Minibinder design against an Inhibitor I9 domain-containing protein from Dinoroseobacter

A tryptophan on one of the target's strands is the landmark of this site, which also takes in a helical tyrosine and the chain's C-terminal tail. The target is an Inhibitor I9 domain-containing protein from Dinoroseobacter, possibly a single domain of it, and the binder is a helical protein of 64 residues. All structures here, and all verdicts on whether binding rises, falls or holds, are computed rather than measured.

Target sequence: MDTTLKVHIGLKPQAAQTLKALPSEARDAWVEKHIHAHPVTFETFETYGFLSCTLDRADMLSTVKAAPEVDWVEIDRKMSAI

Starting design: QSEEEREAKREVREAMKELLRKNSPKEAVKNGKDFIREFLKKSPRKEFKGYSVKLFERELAKLQ

Predicted starting complex, target first:
């Protein structure tokens, strides 16, 4: 039984530029290869510069954090009251 | 909630106050995405950035 995890991933500037320059149809594969995550949408990337992805398992979080292209990773949490 | 989450909320509250001090609610909504991008650049935190964006978007939606 897979327990997927929703995450946001910030990329280092060079990696973000590389991804931005790719044709749209190549972006999923690039993210899976280099970041080890499955993109849900590229809307947050286009708007704010971070990725919205799922991980197959929560223990993949350390692998994603270790990727040289990755600046930061956070679990996509339910918001509480401000 | 963690201290990091509390700090993210505090940053968003302060940024919304600044936004509304300088802008009408309509202007704030109109320019919201640009404001969020600038907020992300200015924040020294690497944690809770996406969370902060979600909070901002919720607060801006209240102005509509």

Each trial makes its replacements in the running best, which at first is the starting design.

Trial 1. If K33I and K49Y go ahead, the running best is predicted to be by far the better binder. The binder's Lys33, in helix 2, rests against target Thr47. Its Lys49, in helix 3, lies on target Trp72 and makes a backbone hydrogen bond to target Glu74. The variant has no reliable placement, and neither replacement can be blamed alone.

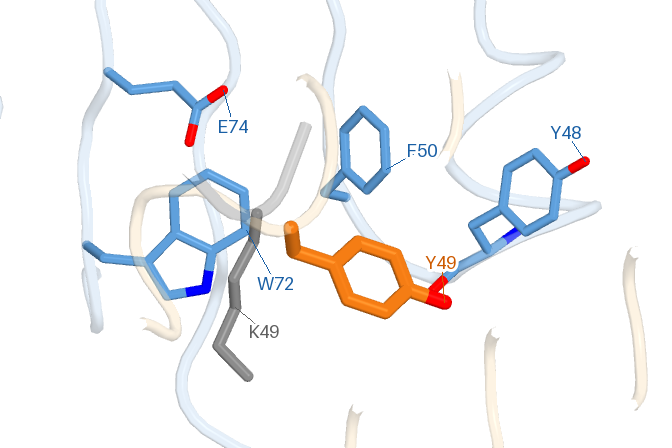
K49Y overlaid on the earlier pose near Tyr48, Phe50, Trp72 and Glu74, with the old side chain gray, the new one orange and target residues blue. Here and below, any dashes link polar atoms that lie close in one sampled model; a bond that most other predictions lack is treated as absent in the text.

Trial 2. Carrying R13A and E59D, the binder is predicted to be greatly impaired in binding. Its Arg13 (helix 1) and Glu59 (helix 3) both touch the target's last residue, Ile82. Both replacements shorten the side chain, which may leave that isoleucine less covered, though the variant's position is too uncertain to tell.

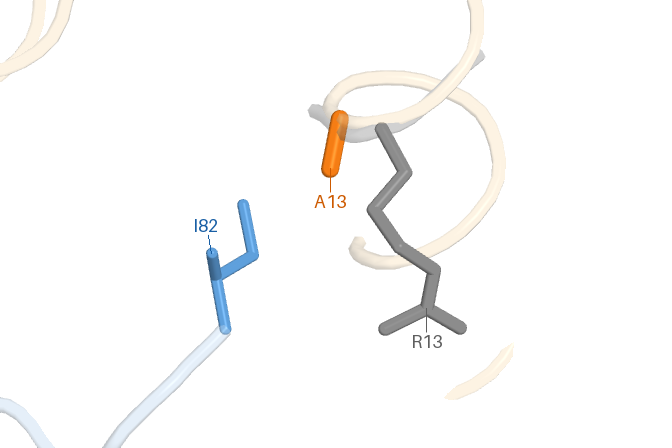
R13A overlaid on the earlier pose, beside target Ile82.

Trial 3. The binder with L40H and F48M should, by prediction, bind much less avidly than the running best. Its Leu40 (helix 2) grazes target Tyr48, while its loop residue Phe48 leans on target Arg77 and hydrogen-bonds through the backbone to target Glu74. No clear binding mode remains. Losing the aromatic ring or adding a polar histidine could be responsible.

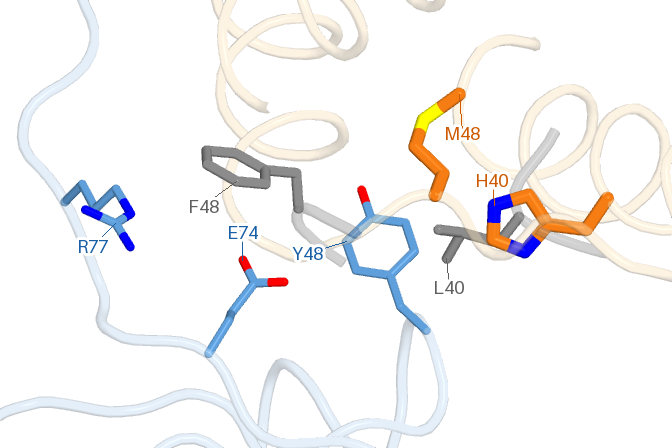
F48M and L40H overlaid on the earlier pose, near target Tyr48, Glu74 and Arg77.

Trial 4. With R58N, the running best is expected to stay far ahead. The binder's Arg58, in helix 3, lies along target Met79 and hydrogen-bonds to the backbone of target Ser80. Asparagine is probably too short to do both, and the variant finds no dependable pose.

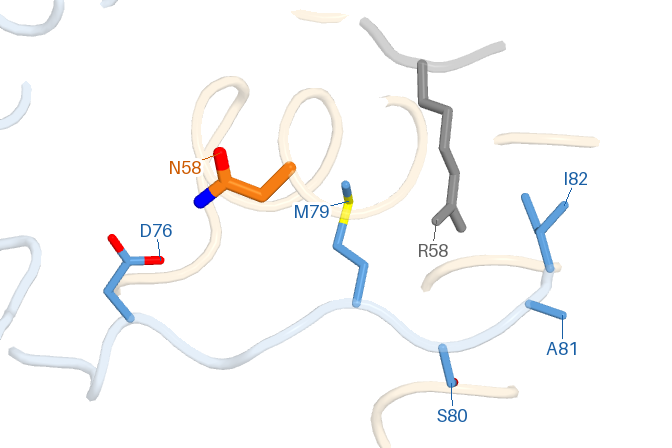
R58N overlaid on the earlier pose, near target Met79, Ser80, Ala81 and Ile82.

Trial 5. Carrying K33P, the binder is improved in predicted binding and becomes the running best. Where its Lys33 rested against target Thr47, proline only brushes target Thr47 and Tyr48. The binder's Lys9 also stops nestling against target Ser80. These contacts do not explain the gain, although proline's rigid ring may help set the local shape of helix 2.

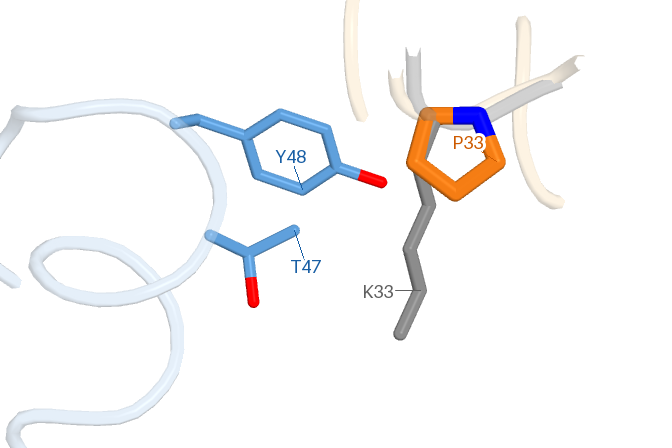
K33P beside target Thr47 and Tyr48.

Trial 6. The binder with K54R is expected to bind far less avidly than the running best. At this helix 3 position, lysine and arginine make the same contacts with the target: a salt bridge to Asp76, a hydrogen bond to the Arg77 backbone and packing against Met79. The contacts leave the loss unexplained, but keeping the charge is evidently not enough.

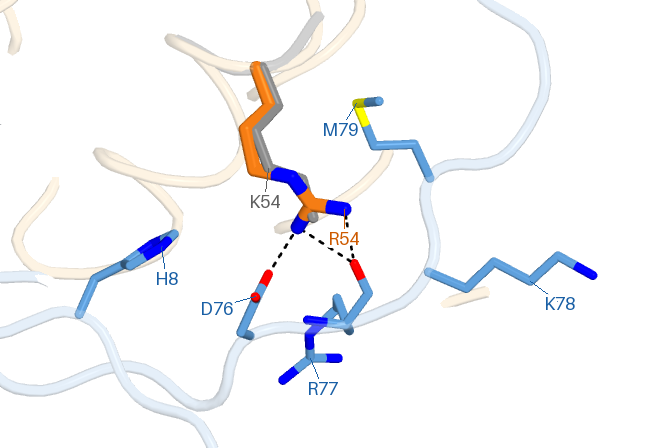
K54R among target His8, Asp76, Arg77, Lys78 and Met79.

Trial 7. If E57L and R58I go ahead, the running best is predicted to remain much the better binder. In helix 3, the binder's Glu57 touches and hydrogen-bonds to target Tyr48, while its Arg58 reaches target Met79 and the Ser80 backbone. Neither hydrocarbon side chain can form a hydrogen bond, which may be why no convincing complex emerges.

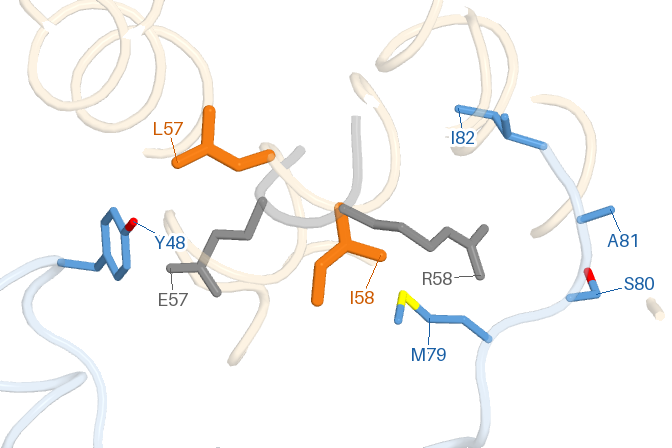
R58I and E57L overlaid on the earlier pose, near target Tyr48, Met79 and Ser80.

Trial 8. Carrying K46G and K54R, the binder is severely impaired in modelled binding, with no settled pose. Its loop residue Lys46 forms a salt bridge with target Asp71 and lies against target Trp72, and glycine can do neither. Since K54R already causes a large predicted loss alone, the cost of K46G is unknown.

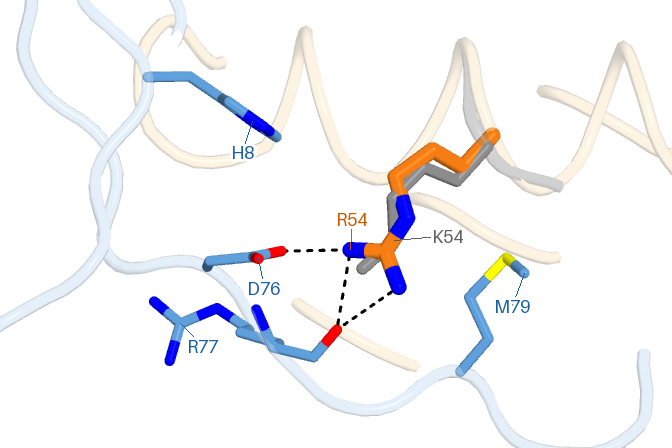
K54R near target His8, Asp76, Arg77 and Met79.

Trial 9. The binder with E5D and E57T should bind far less avidly than the running best, according to the prediction. Its Glu5 (helix 1) hydrogen-bonds to target Ser80, and its Glu57 to target Tyr48. The shorter replacements may fall short of these partners, but the variant cannot be placed well enough to check.

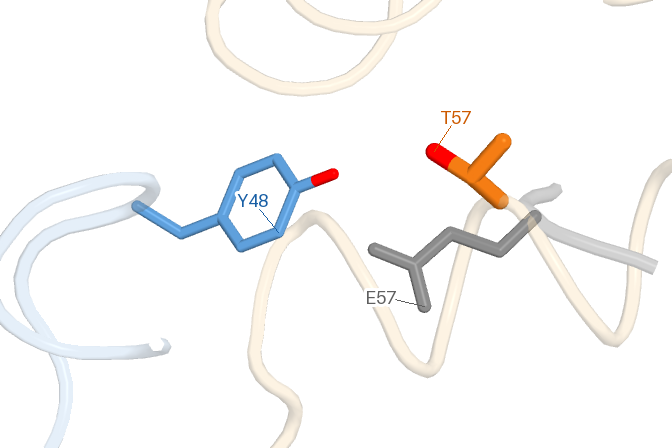
E57T overlaid on the earlier pose, beside target Tyr48.

Trial 10. With E11D, the running best keeps a wide predicted lead. The binder's Glu11, in helix 1, has no lasting contact with the target, so contacts cannot explain why the variant lacks a reliable pose. Aspartate favors helices less than glutamate does and may unsettle the fold.

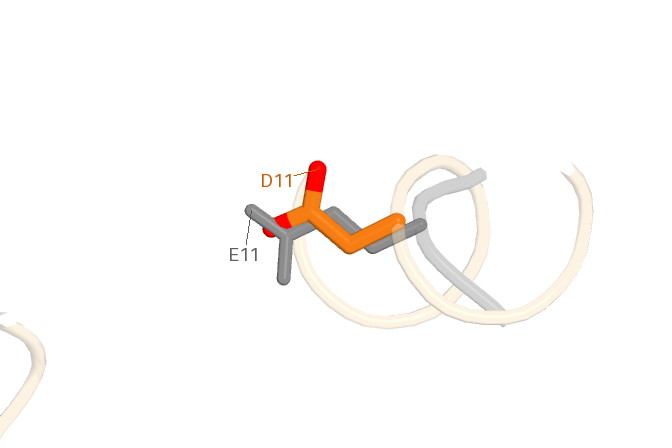
E11D, with no target residue close enough to be drawn.

Trial 11. Carrying R58N, now alongside Pro33, the binder is again greatly impaired in computed binding. Its position on the target is uncertain, as in trial 4. The repeat supports the inference that binder position 58 needs arginine's reach to meet target Met79 and the Ser80 backbone.

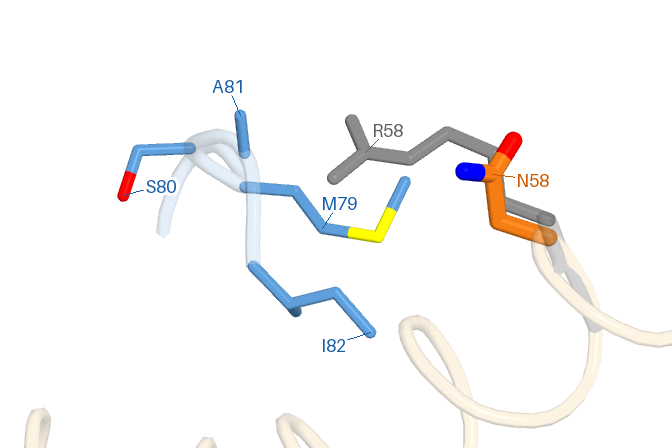
R58N near target Met79, Ser80, Ala81 and Ile82.

Trial 12. The binder with E47N is expected to bind much less avidly than the running best. Its Glu47, in the loop before helix 3, only skims target Glu74, which hardly accounts for the loss of a clear binding mode. Asparagine might alter the loop's shape, and with it the neighboring backbone hydrogen bonds.

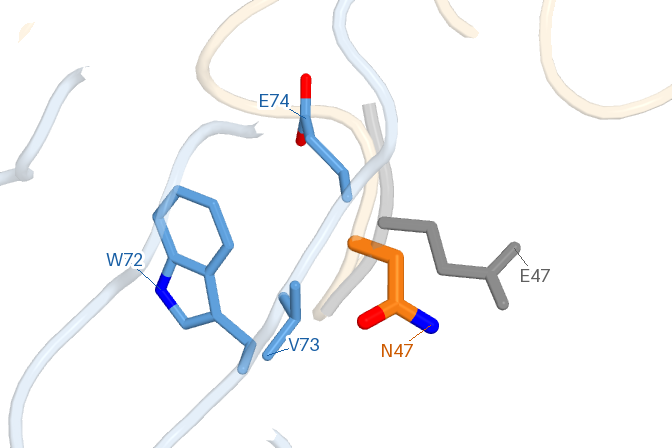
E47N overlaid on the earlier pose, near target Trp72, Val73 and Glu74.

Trial 13. If I36S goes ahead, the running best is predicted to be the better binder by a large margin. The binder's Ile36, in helix 2, gives target Tyr48 a nonpolar surface to rest on. Small, polar serine probably removes that support, and the variant has no trustworthy placement.

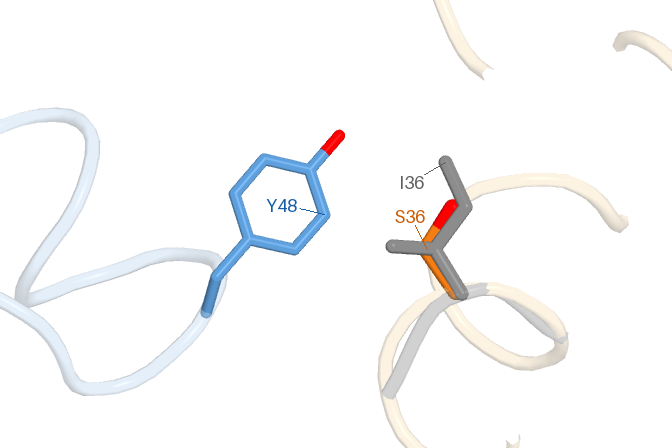
I36S overlaid on the earlier pose, beside target Tyr48.

Trial 14. Carrying F48Y and E57Q, the binder is heavily impaired in predicted binding. Its Phe48 meets target Glu74 and Arg77, and its Glu57 meets target Tyr48. Both replacements are conservative, one adding a hydroxyl and the other removing a charge, yet the pose becomes indeterminate. Their effects cannot be separated.

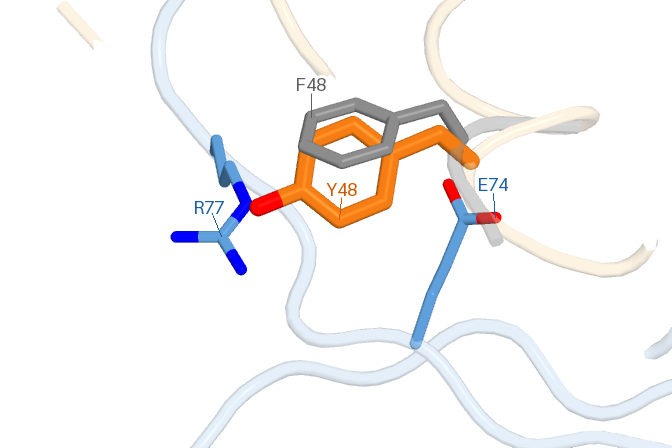
F48Y overlaid on the earlier pose, near target Glu74 and Arg77.

Trial 15. The binder with K9V and K49M should, as modelled, bind far less avidly than the running best. Its Lys9 (helix 1) hydrogen-bonds to target Ser80 and the Ala81 backbone and touches target Ile82, while its Lys49 covers target Trp72. Valine cannot make those bonds, and methionine gives up a charge that suits an aromatic ring. Either could explain why no firm pose is found.

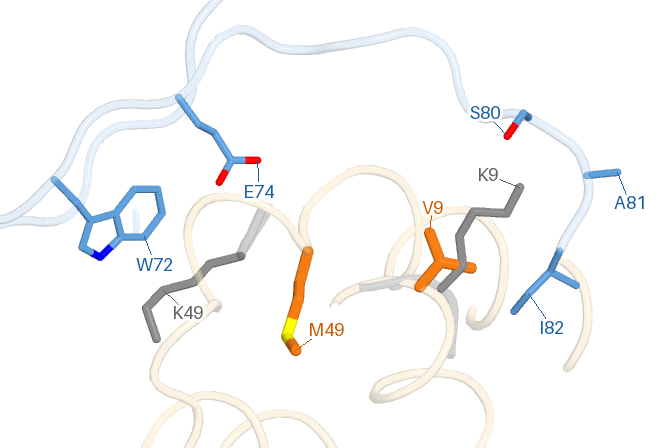
K9V and K49M overlaid on the earlier pose, near target Trp72, Glu74, Ser80, Ala81 and Ile82.

Trial 16. With Y51A, the running best is expected to remain far superior. The binder's Tyr51, early in helix 3, fits against target Arg77 and Met79, hydrogen-bonds to the target's Ser80 backbone and binds target Glu74 through its own backbone. Alanine could keep only the last of these, so the missing ring probably explains the uncertain placement.

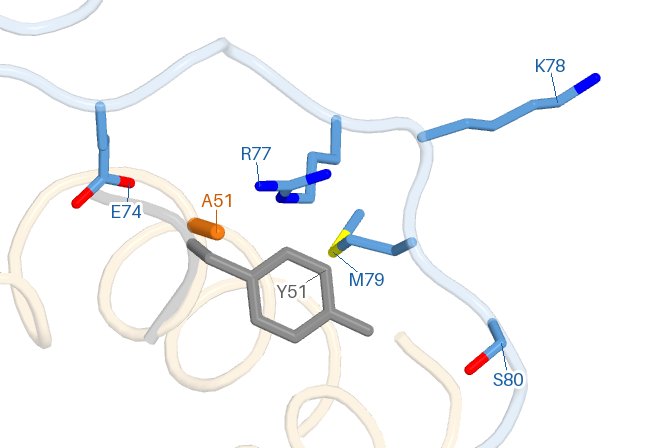
Y51A overlaid on the earlier pose, near target Glu74, Arg77, Met79 and Ser80.

Trial 17. Carrying A8V and E59Q, the binder is greatly improved in predicted binding and becomes the running best. Neither alanine nor valine at binder position 8 (helix 1) steadily touches the target, and Gln59 meets target Ile82 as Glu59 did. Elsewhere, the binder's Lys49 gains contact with target Phe50, and its Leu55 with target Ile82. Its Val12 and Arg13 stop packing against that isoleucine, and its Glu5 loses the hydrogen bond to target Ser80. This trial alone cannot apportion the credit.

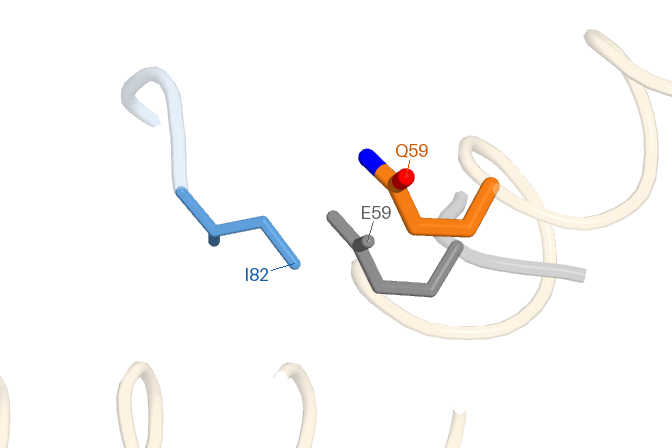
E59Q beside target Ile82.

Trial 18. The binder with Q59E is predicted to bind about as avidly as the running best, so Gln59 stays. Either side chain touches target Ile82, and the binder's Arg37 gains a contact with target Tyr48. Because undoing E59Q changes so little, the previous gain appears to come mainly from A8V, perhaps through better packing among the binder's helices.

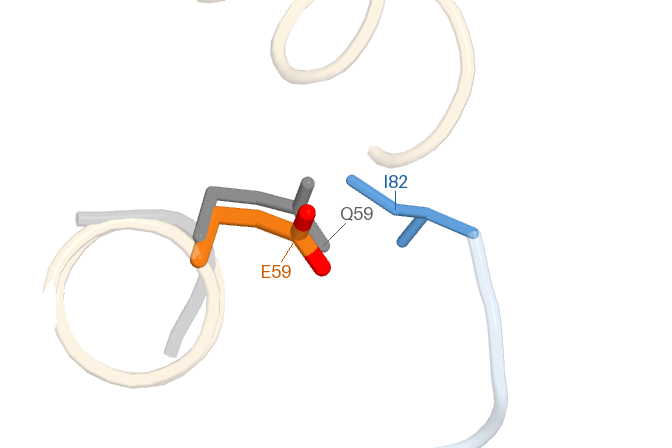
Q59E beside target Ile82.

The best design overall comes from trial 17 and carries A8V, K33P and E59Q. Its modelled interface is confident, and its predicted binding is far better than that of the starting design.

Final design: QSEEEREVKREVREAMKELLRKNSPKEAVKNGPDFIREFLKKSPRKEFKGYSVKLFERQLAKLQ

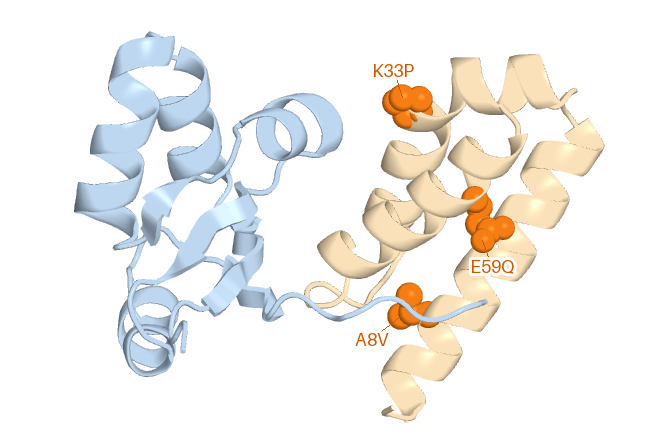
The final complex, with the target pale blue, the binder pale orange and side chains that differ from the start as orange spheres.

The predictions favor a binder whose helix 3 offers backbone hydrogen bonds from positions 49 to 51 to target Glu74. Around target Met79 they favor an aromatic ring at binder position 51, lysine at 54 to pair with target Asp76, and arginine at 58 to reach the target's Ser80 backbone. Target Tyr48 appears to want a bulky nonpolar side chain at binder position 36.

The binder's Lys9, Lys46, Phe48, Lys49 and Glu57 also contact the target and seem worth keeping, though each was replaced only in combination. Valine at 8 and proline at 33 are favored despite little or no contact, and position 59 accepts glutamine or glutamate. The predictions argue against shrinking side chains at 36, 51 or 58, and against assuming that a mild or peripheral replacement is safe, since K54R, E11D and E47N each bring a large computed loss.